Researcher: The target is the Myxococcales serine/threonine protein kinase PrkC.

Target sequence: MSADTQVLESLAFLYLTFGHSTDGQLSADEMRLLAAKLREWAPESELGDIGELLRRSVGSYKAAKDKLGEARKITASLKGTLDDDQLRRVLSDLEGIAEADGQVIDEEKAFIEQTRASLGIL

Starting minibinder: SKKLKKKLKKEFKKDLKKFKKMYKKAKKKVKKNGKKEDKDLLDDIEFFLIAFEESEKNIDDSSEETIEFLIEMMNFLMKFLKKLQ

Computed backbone of the complex, before any changes:
Amino acid sequence: MSADTQVLESLAFLYLTFGHSTDGQLSADEMRLLAAKLREWAPESELGDIGELLRRSVGSYKAAKDKLGEARKITASLKGTLDDDQLRRVLSDLEGIAEADGQVIDEEKAFIEQTRASLGIL
Amino acid sequence: SKKLKKKLKKEFKKDLKKFKKMYKKAKKKVKKNGKKEDKDLLDDIEFFLIAFEESEKNIDDSSEETIEFLIEMMNFLMKFLKKLQ
């Protein structure tokens, strides 16, 4: 695995939360975009490493009963781990992934705005 | 290219048929004798299988990059299905 597998798992969970359709399924284009975003964060990783990461992250995502609540815990943890430019990248990725399957719904928009304010990276 | 996309679509459909056969076989074995870890792994793989099947329905609308990704992902996941045989 590339350095900092825990950060990649956190990002994958966040990206899954914002990328799924209304029925909780992920389109092939969304899956490819998610994998591409993760490879940008870990360019040394082989596809097999990203594939295993995605498999585990899907498991965590499906098990979470309060997916947005878990996503909030993850963003708080990332504040202690990532610098401001990296956090801006995460938020930009979330916006892009949410927009890819249509309009960003109010809940996702509020999440992104609240996260940006709480992280102090306007 | 149009020639490359046609080749990729054929490969995708062939790989998906093999993937579904391996998934069904692994599911039967894990249902009968499987550990919790193996059942969880199959549930994770099912998440991806649903996406592969949806992509087959709309394969003509998929880009070459998406089809290549799907083929690579299916081949990777088949390694786990083999271990569950």

Modeller: Every structure and binding outcome here comes from computation, not from experiment.

Researcher: The first step combines S55A, E65V and F76M. The binder's Ser55 grazes target Ala28, Glu65 rests against Arg32, and Phe76 covers Gly48, Gly51 and Glu52. Would these mutations help or hurt the predicted interaction?

Modeller: Hurt. No reliable bound arrangement emerges, so the starting design remains our template. A flat ring may suit the exposed backbone at those glycines better than methionine, but the three mutations can't be separated.

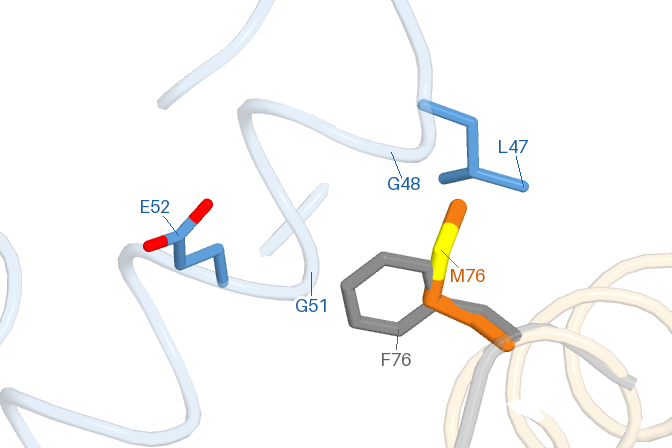
F76M overlaid on the template's pose near Gly48, Gly51 and Glu52, with the old side chain gray, the new one orange and target residues blue. Here and below, any dashes link polar atoms that lie close in one sampled model; a bond that most other predictions lack is treated as absent in the text.

Researcher: Binder Phe48 sits against target Met31, Leu54, Arg55 and Val58. What happens if we go with F48R?

Modeller: Predicted binding gets weaker, and the binder's placement becomes uncertain. Arginine probably fits poorly because it brings a positive charge into a greasy patch beside the target's own Arg55.

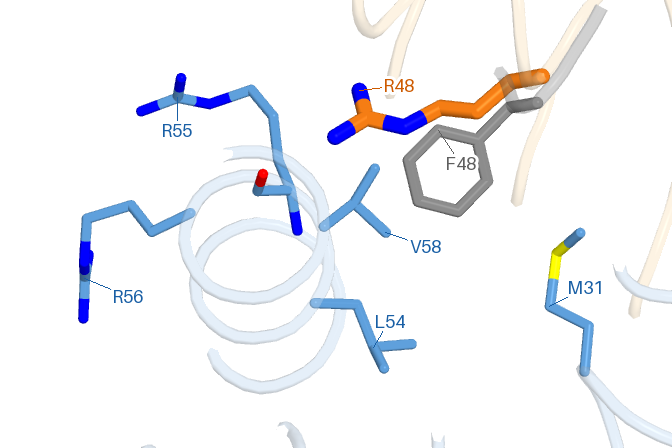
F48R overlaid on the template's pose beside target Met31, Leu54, Arg55 and Val58.

Researcher: Binder Phe47 touches target Leu26 and Val58, Ser62 in a loop has no steady partner, and Phe80 grazes Arg55. What do F47Y, S62Q and F80A do to predicted affinity?

Modeller: They raise it, and this becomes the template. Tyr47 hydrogen-bonds to target His20, makes a backbone hydrogen bond with Gln25, and lies against Gln25, Val58 and Lys62. Gln62 only brushes target Ala28 and Asp29, while Ala80 makes no lasting contact. The new hydroxyl is the likeliest contributor, though it isn't isolated here.

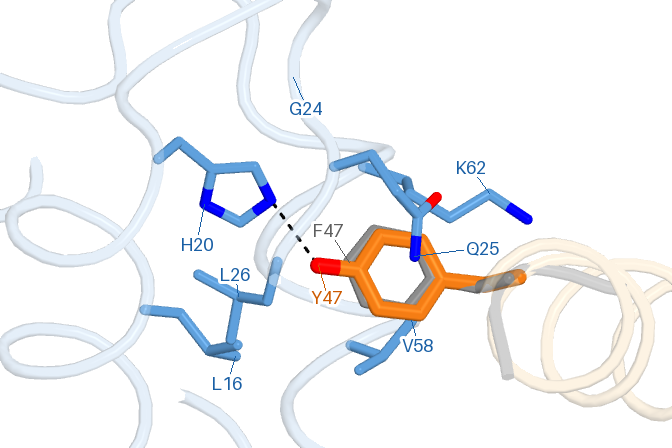
F47Y among target His20, Gln25, Leu26, Val58 and Lys62.

Researcher: Suppose we introduce D44Q. Asp44, on the binder's second helix, lies against target Arg55 and forms a salt bridge with it. What happens?

Modeller: Predicted binding increases greatly, so the mutation is kept. Gln44 hydrogen-bonds to Arg55, still lies along it, and reaches target Gly59. Target Lys62 gains a salt bridge with binder Asp43 while losing contact with Tyr47. The longer, neutral side chain may fit this stretch of helix better while preserving a polar link.

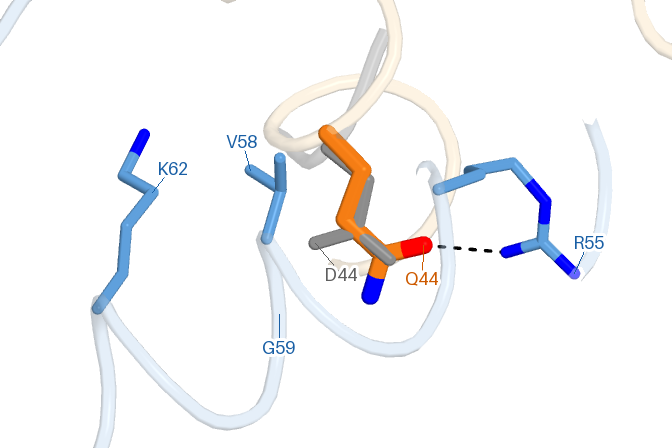
D44Q beside target Arg55, Gly59 and Lys62.

Researcher: Would F48V, Q62N and E72F help or hurt? Binder Phe48 occupies the patch around target Leu54, Gln62 brushes Ala28 and Asp29, and Glu72 touches Leu47.

Modeller: They are predicted to hurt badly, leaving no dependable pose. Valine is short and less comfortable in helices, so it may fail to replace the ring, though the other mutations could contribute.

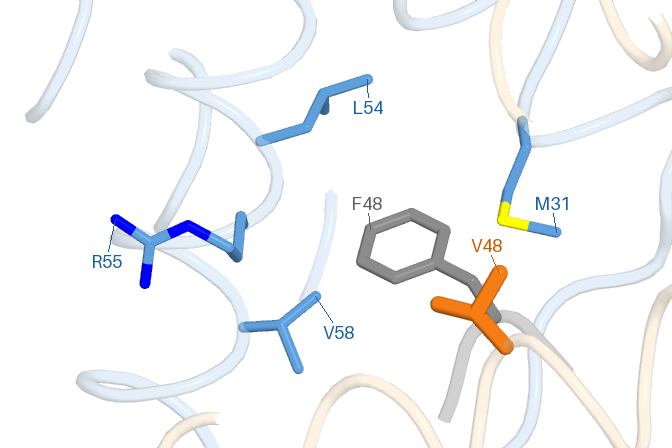
F48V overlaid on the template's pose near target Met31, Leu54, Arg55 and Val58.

Researcher: What if we go with Y47F, Q62E and E65D? Binder Tyr47 has hydrogen bonds with target His20, Gln25 and the Leu26 backbone, Gln62 skims Ala28 and Asp29, and Glu65 meets Arg32.

Modeller: Modelled binding gets much weaker, with no convincing complex. Losing the tyrosine hydroxyl is one plausible cost. Placing a negative charge near target Asp29 and shortening the reach toward Arg32 are others.

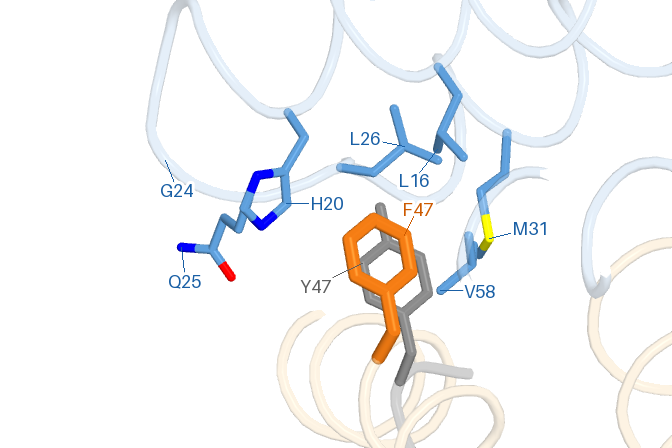
Y47F beside target His20, Gln25 and Leu26.

Researcher: Binder Ala51 touches target Met31. What does A51F do to predicted affinity?

Modeller: Raises it, and Phe51 joins the template. The ring contacts both Ala28 and Met31 on the target. Binder Phe48 gives up its Met31 contact, and Glu65 gains a salt bridge with target Arg32. The larger side chain probably covers nonpolar surface that alanine can't reach.

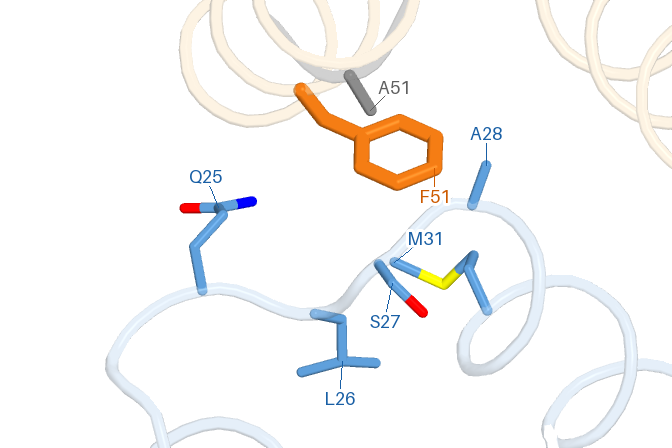
A51F beside target Ser27, Ala28 and Met31.

Researcher: Say we introduce L70E on the binder's third helix, where Leu70 rests on target Ala28. What happens?

Modeller: Predicted binding decreases sharply, and the binder has no settled position. Alanine's methyl group offers nothing to a carboxylate, so the likely cost is burying a charge where leucine makes a nonpolar contact.

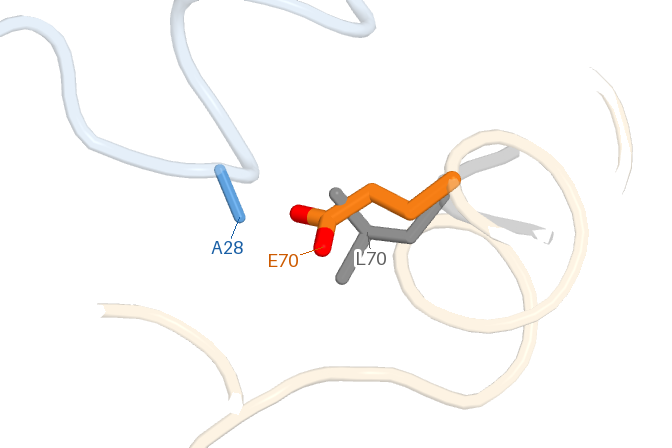
L70E overlaid on the template's pose next to target Ala28.

Researcher: Binder Tyr47 now hydrogen-bonds to target His20 and lies against His20, Met31 and Val58. Would Y47Q help or hurt?

Modeller: Hurt, and by a lot in the prediction, which gives no trustworthy pose. Glutamine can form hydrogen bonds too, so this suggests that the ring's bulk and its positioning of the hydroxyl matter.

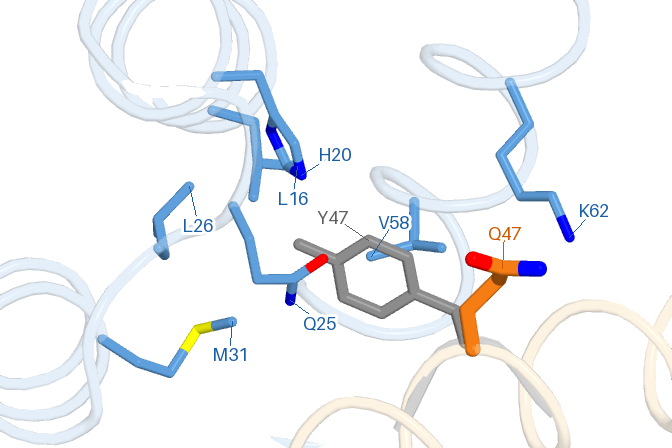
Y47Q overlaid on the template's pose near target His20, Met31 and Val58.

Researcher: What happens with K13R, Y47F and F51M? Lys13, on the binder's first helix, has no steady contact, Tyr47 bonds to target His20, and Phe51 covers Ala28 and Met31.

Modeller: Computed binding gets far weaker, with no clear docking arrangement. Both variants that restore Phe47 fare badly, which points toward the hydroxyl, but each carries other mutations.

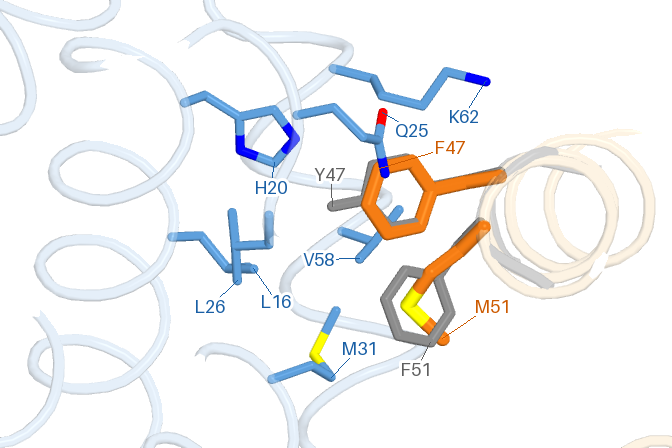
Y47F and F51M overlaid on the template's pose near target His20, Met31 and Val58.

Researcher: Binder Asp43 holds target Lys62 through a salt bridge and a backbone hydrogen bond, Tyr47 engages His20, Met31 and Val58, and Gln62 skims Ala28 and Asp29. What do D43S, Y47V and Q62S do to predicted affinity?

Modeller: Lower it greatly. Neither serine keeps a steady contact, and Val47 touches target Val58 and Lys62 but misses His20. Binder Glu65 loses its salt bridge too. Phe51 picks up target Leu26 and Ser27, and binder Leu77 meets Arg55, but these gains apparently can't replace the lost polar links.

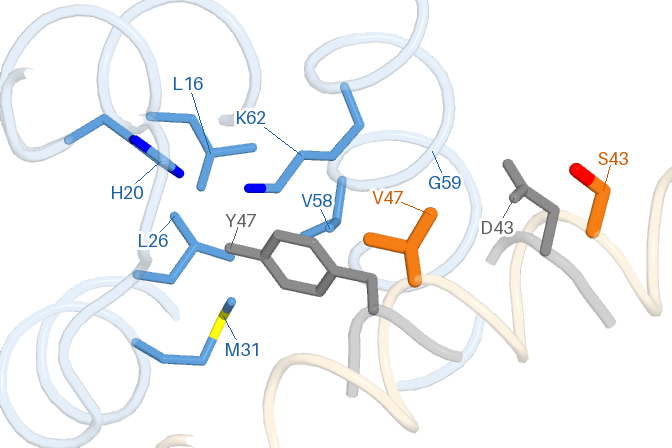
Y47V and D43S near target His20, Val58 and Lys62.

Researcher: Suppose we introduce K29A, L41I and E54N. Of these binder residues, only Leu41 has a steady partner, target Arg55. What happens?

Modeller: Predicted binding increases, and all three enter the template. Ile41 still rests on Arg55, Ala29 has no steady contact, and Asn54 just grazes target Gln25. The contacts don't explain the gain.

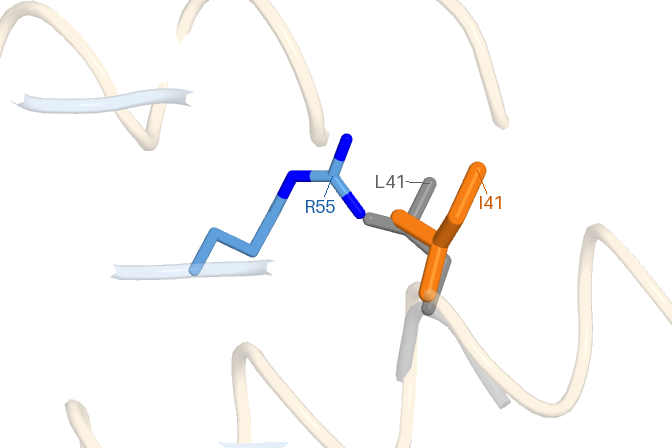
L41I next to target Arg55.

Researcher: Would F48L help or hurt? Binder Phe48 currently touches target Leu54, Arg55 and Val58.

Modeller: It is predicted to hurt. Leu48 keeps only Arg55, binder Asp43 loses its salt bridge, and binder Met73 loses touch with target Gly51. Being hydrophobic seems insufficient here without the breadth of the ring.

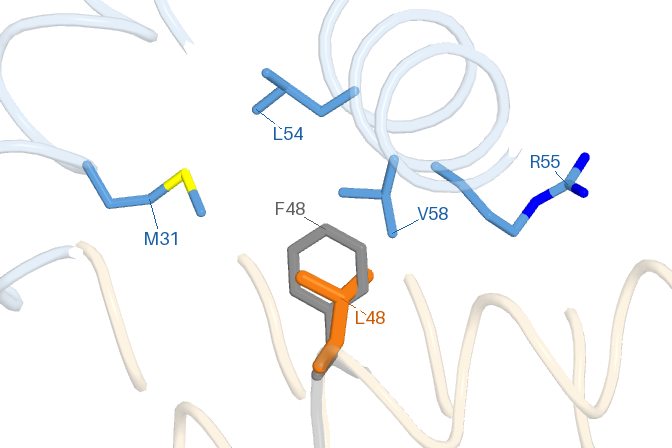
F48L beside target Leu54, Arg55 and Val58.

Researcher: And if we go with F48E, replacing the same ring against those three residues?

Modeller: Predicted binding gets much weaker. Glu48 touches target Arg55 but sits near the like charge of Glu52. Binder Ile41 loses Arg55, and Asp43 loses both links to target Lys62. Repulsion probably compounds the loss of nonpolar packing.

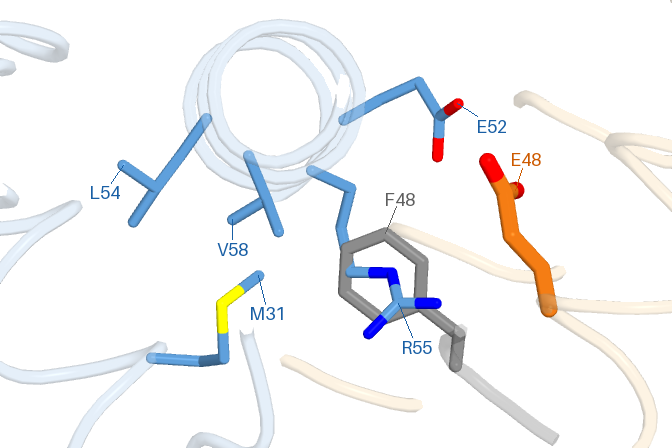
F48E near target Glu52, Leu54, Arg55 and Val58.

Researcher: What do Q44M, F69V and F76W do to predicted affinity? Binder Gln44 bonds to target Arg55 and touches Gly59, Phe69 covers Met31, Arg32 and Ala35, and Phe76 lies over Gly48, Gly51 and Glu52.

Modeller: They lower it steeply, and no credible pose remains. Methionine lacks the amide for that hydrogen bond, valine covers less surface, and tryptophan may be too bulky. Any of these could be responsible.

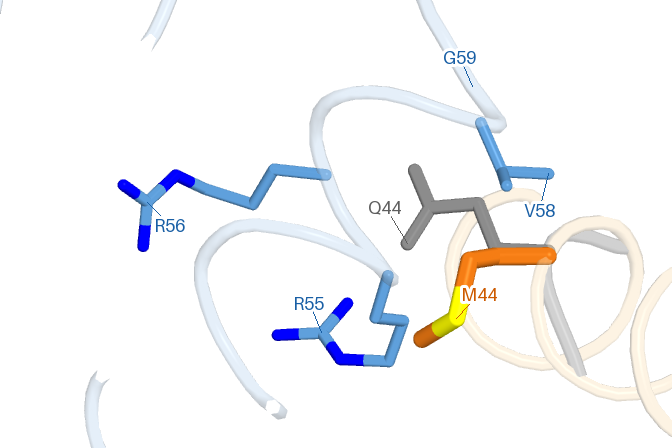
Q44M overlaid on the template's pose near target Arg55 and Gly59.

Researcher: Say we introduce I41Q, Q44Y and F48Q. All three binder residues contact target Arg55, with Gln44 supplying a hydrogen bond. What happens?

Modeller: Expected binding decreases greatly, and the binder can't be placed with confidence. Changing all three probably dismantles the fit around Arg55, though no single mutation can be blamed.

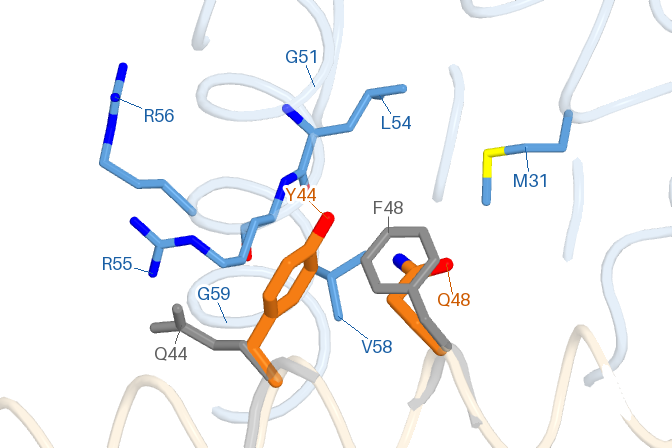
Q44Y and F48Q overlaid on the template's pose near target Leu54, Arg55, Val58 and Gly59.

Researcher: Binder Phe51 now lies against target Ser27, Ala28 and Met31. Would F51M alone help or hurt?

Modeller: Neither, really. Predicted binding is about the same, and the template keeps Phe51. Met51 retains Ala28 and Met31, although target Lys62 loses its backbone hydrogen bond with binder Asp43 and its contact with Tyr47. A flexible nonpolar side chain seems adequate here, which casts more suspicion on Y47F in the earlier step containing both.

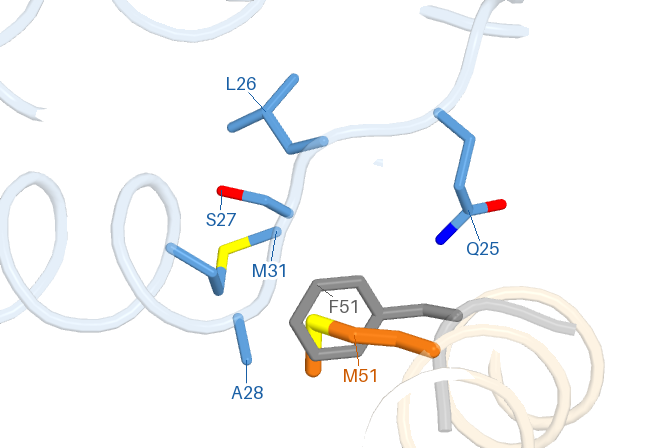
F51M beside target Ser27, Ala28 and Met31.

Researcher: What happens if we go with I41L, Y47L and F48Y? Binder Ile41 touches target Arg55, Tyr47 engages His20, Val58 and Lys62, and Phe48 meets Leu54, Arg55 and Val58.

Modeller: Predicted binding gets far weaker, with no well-defined complex. Leu47 has no hydroxyl to offer His20, and Tyr48 may push one into a nonpolar patch. Their effects can't be separated from each other or from the return to Leu41.

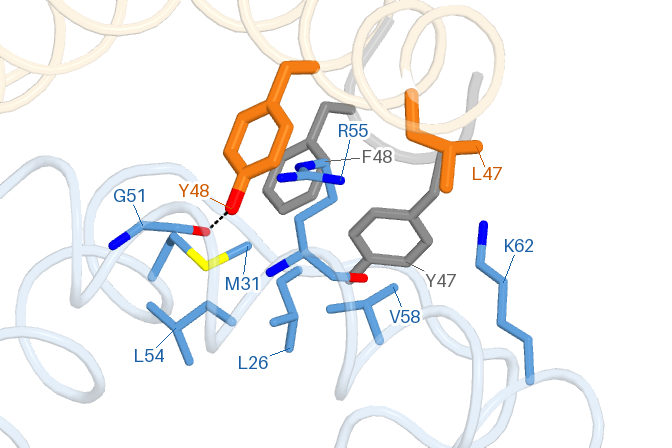
F48Y and Y47L near target Leu54, Arg55, Val58 and Lys62.

Researcher: Which design comes out best overall?

Modeller: The template carrying K29A, L41I, D44Q, F47Y, A51F, E54N, S62Q and F80A. It is predicted to bind far better than the start, and its interface is modelled with confidence.

Final sequence: SKKLKKKLKKEFKKDLKKFKKMYKKAKKAVKKNGKKEDKDILDQIEYFLIFFENSEKNIDDQSEETIEFLIEMMNFLMKALKKLQ

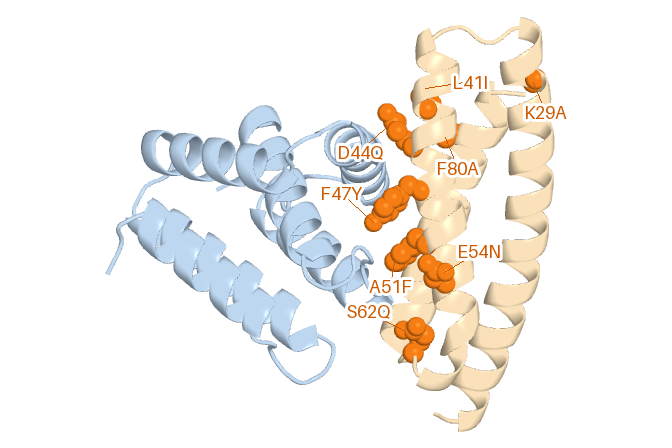
The final complex, with the target pale blue, the binder pale orange and side chains that differ from the start as orange spheres.

Researcher: So what does this target want from a binder?

Modeller: The predictions favor a second helix that pairs nonpolar packing with well-placed hydrogen bonds. That means glutamine at binder position 44 for target Arg55, tyrosine at 47 for His20, phenylalanine at 48 against Leu54, Arg55 and Val58, and a sizeable nonpolar residue, phenylalanine or methionine, at 51 over Ala28 and Met31. Binder Ile41 and Asp43 add contacts with Arg55 and Lys62, though neither is changed alone.

On the third helix, they favor keeping Leu70 against target Ala28. Binder Phe69 and Phe76 cover the surfaces around target Ala35 and Gly51, but the evidence for them comes from combined mutations. Binder Thr66 hydrogen-bonds to Asp29 and Arg32 and is never varied.

The predictions argue against a charged or smaller side chain at 48, glutamate at 70, and giving up the ring, or probably even just the hydroxyl, of Tyr47.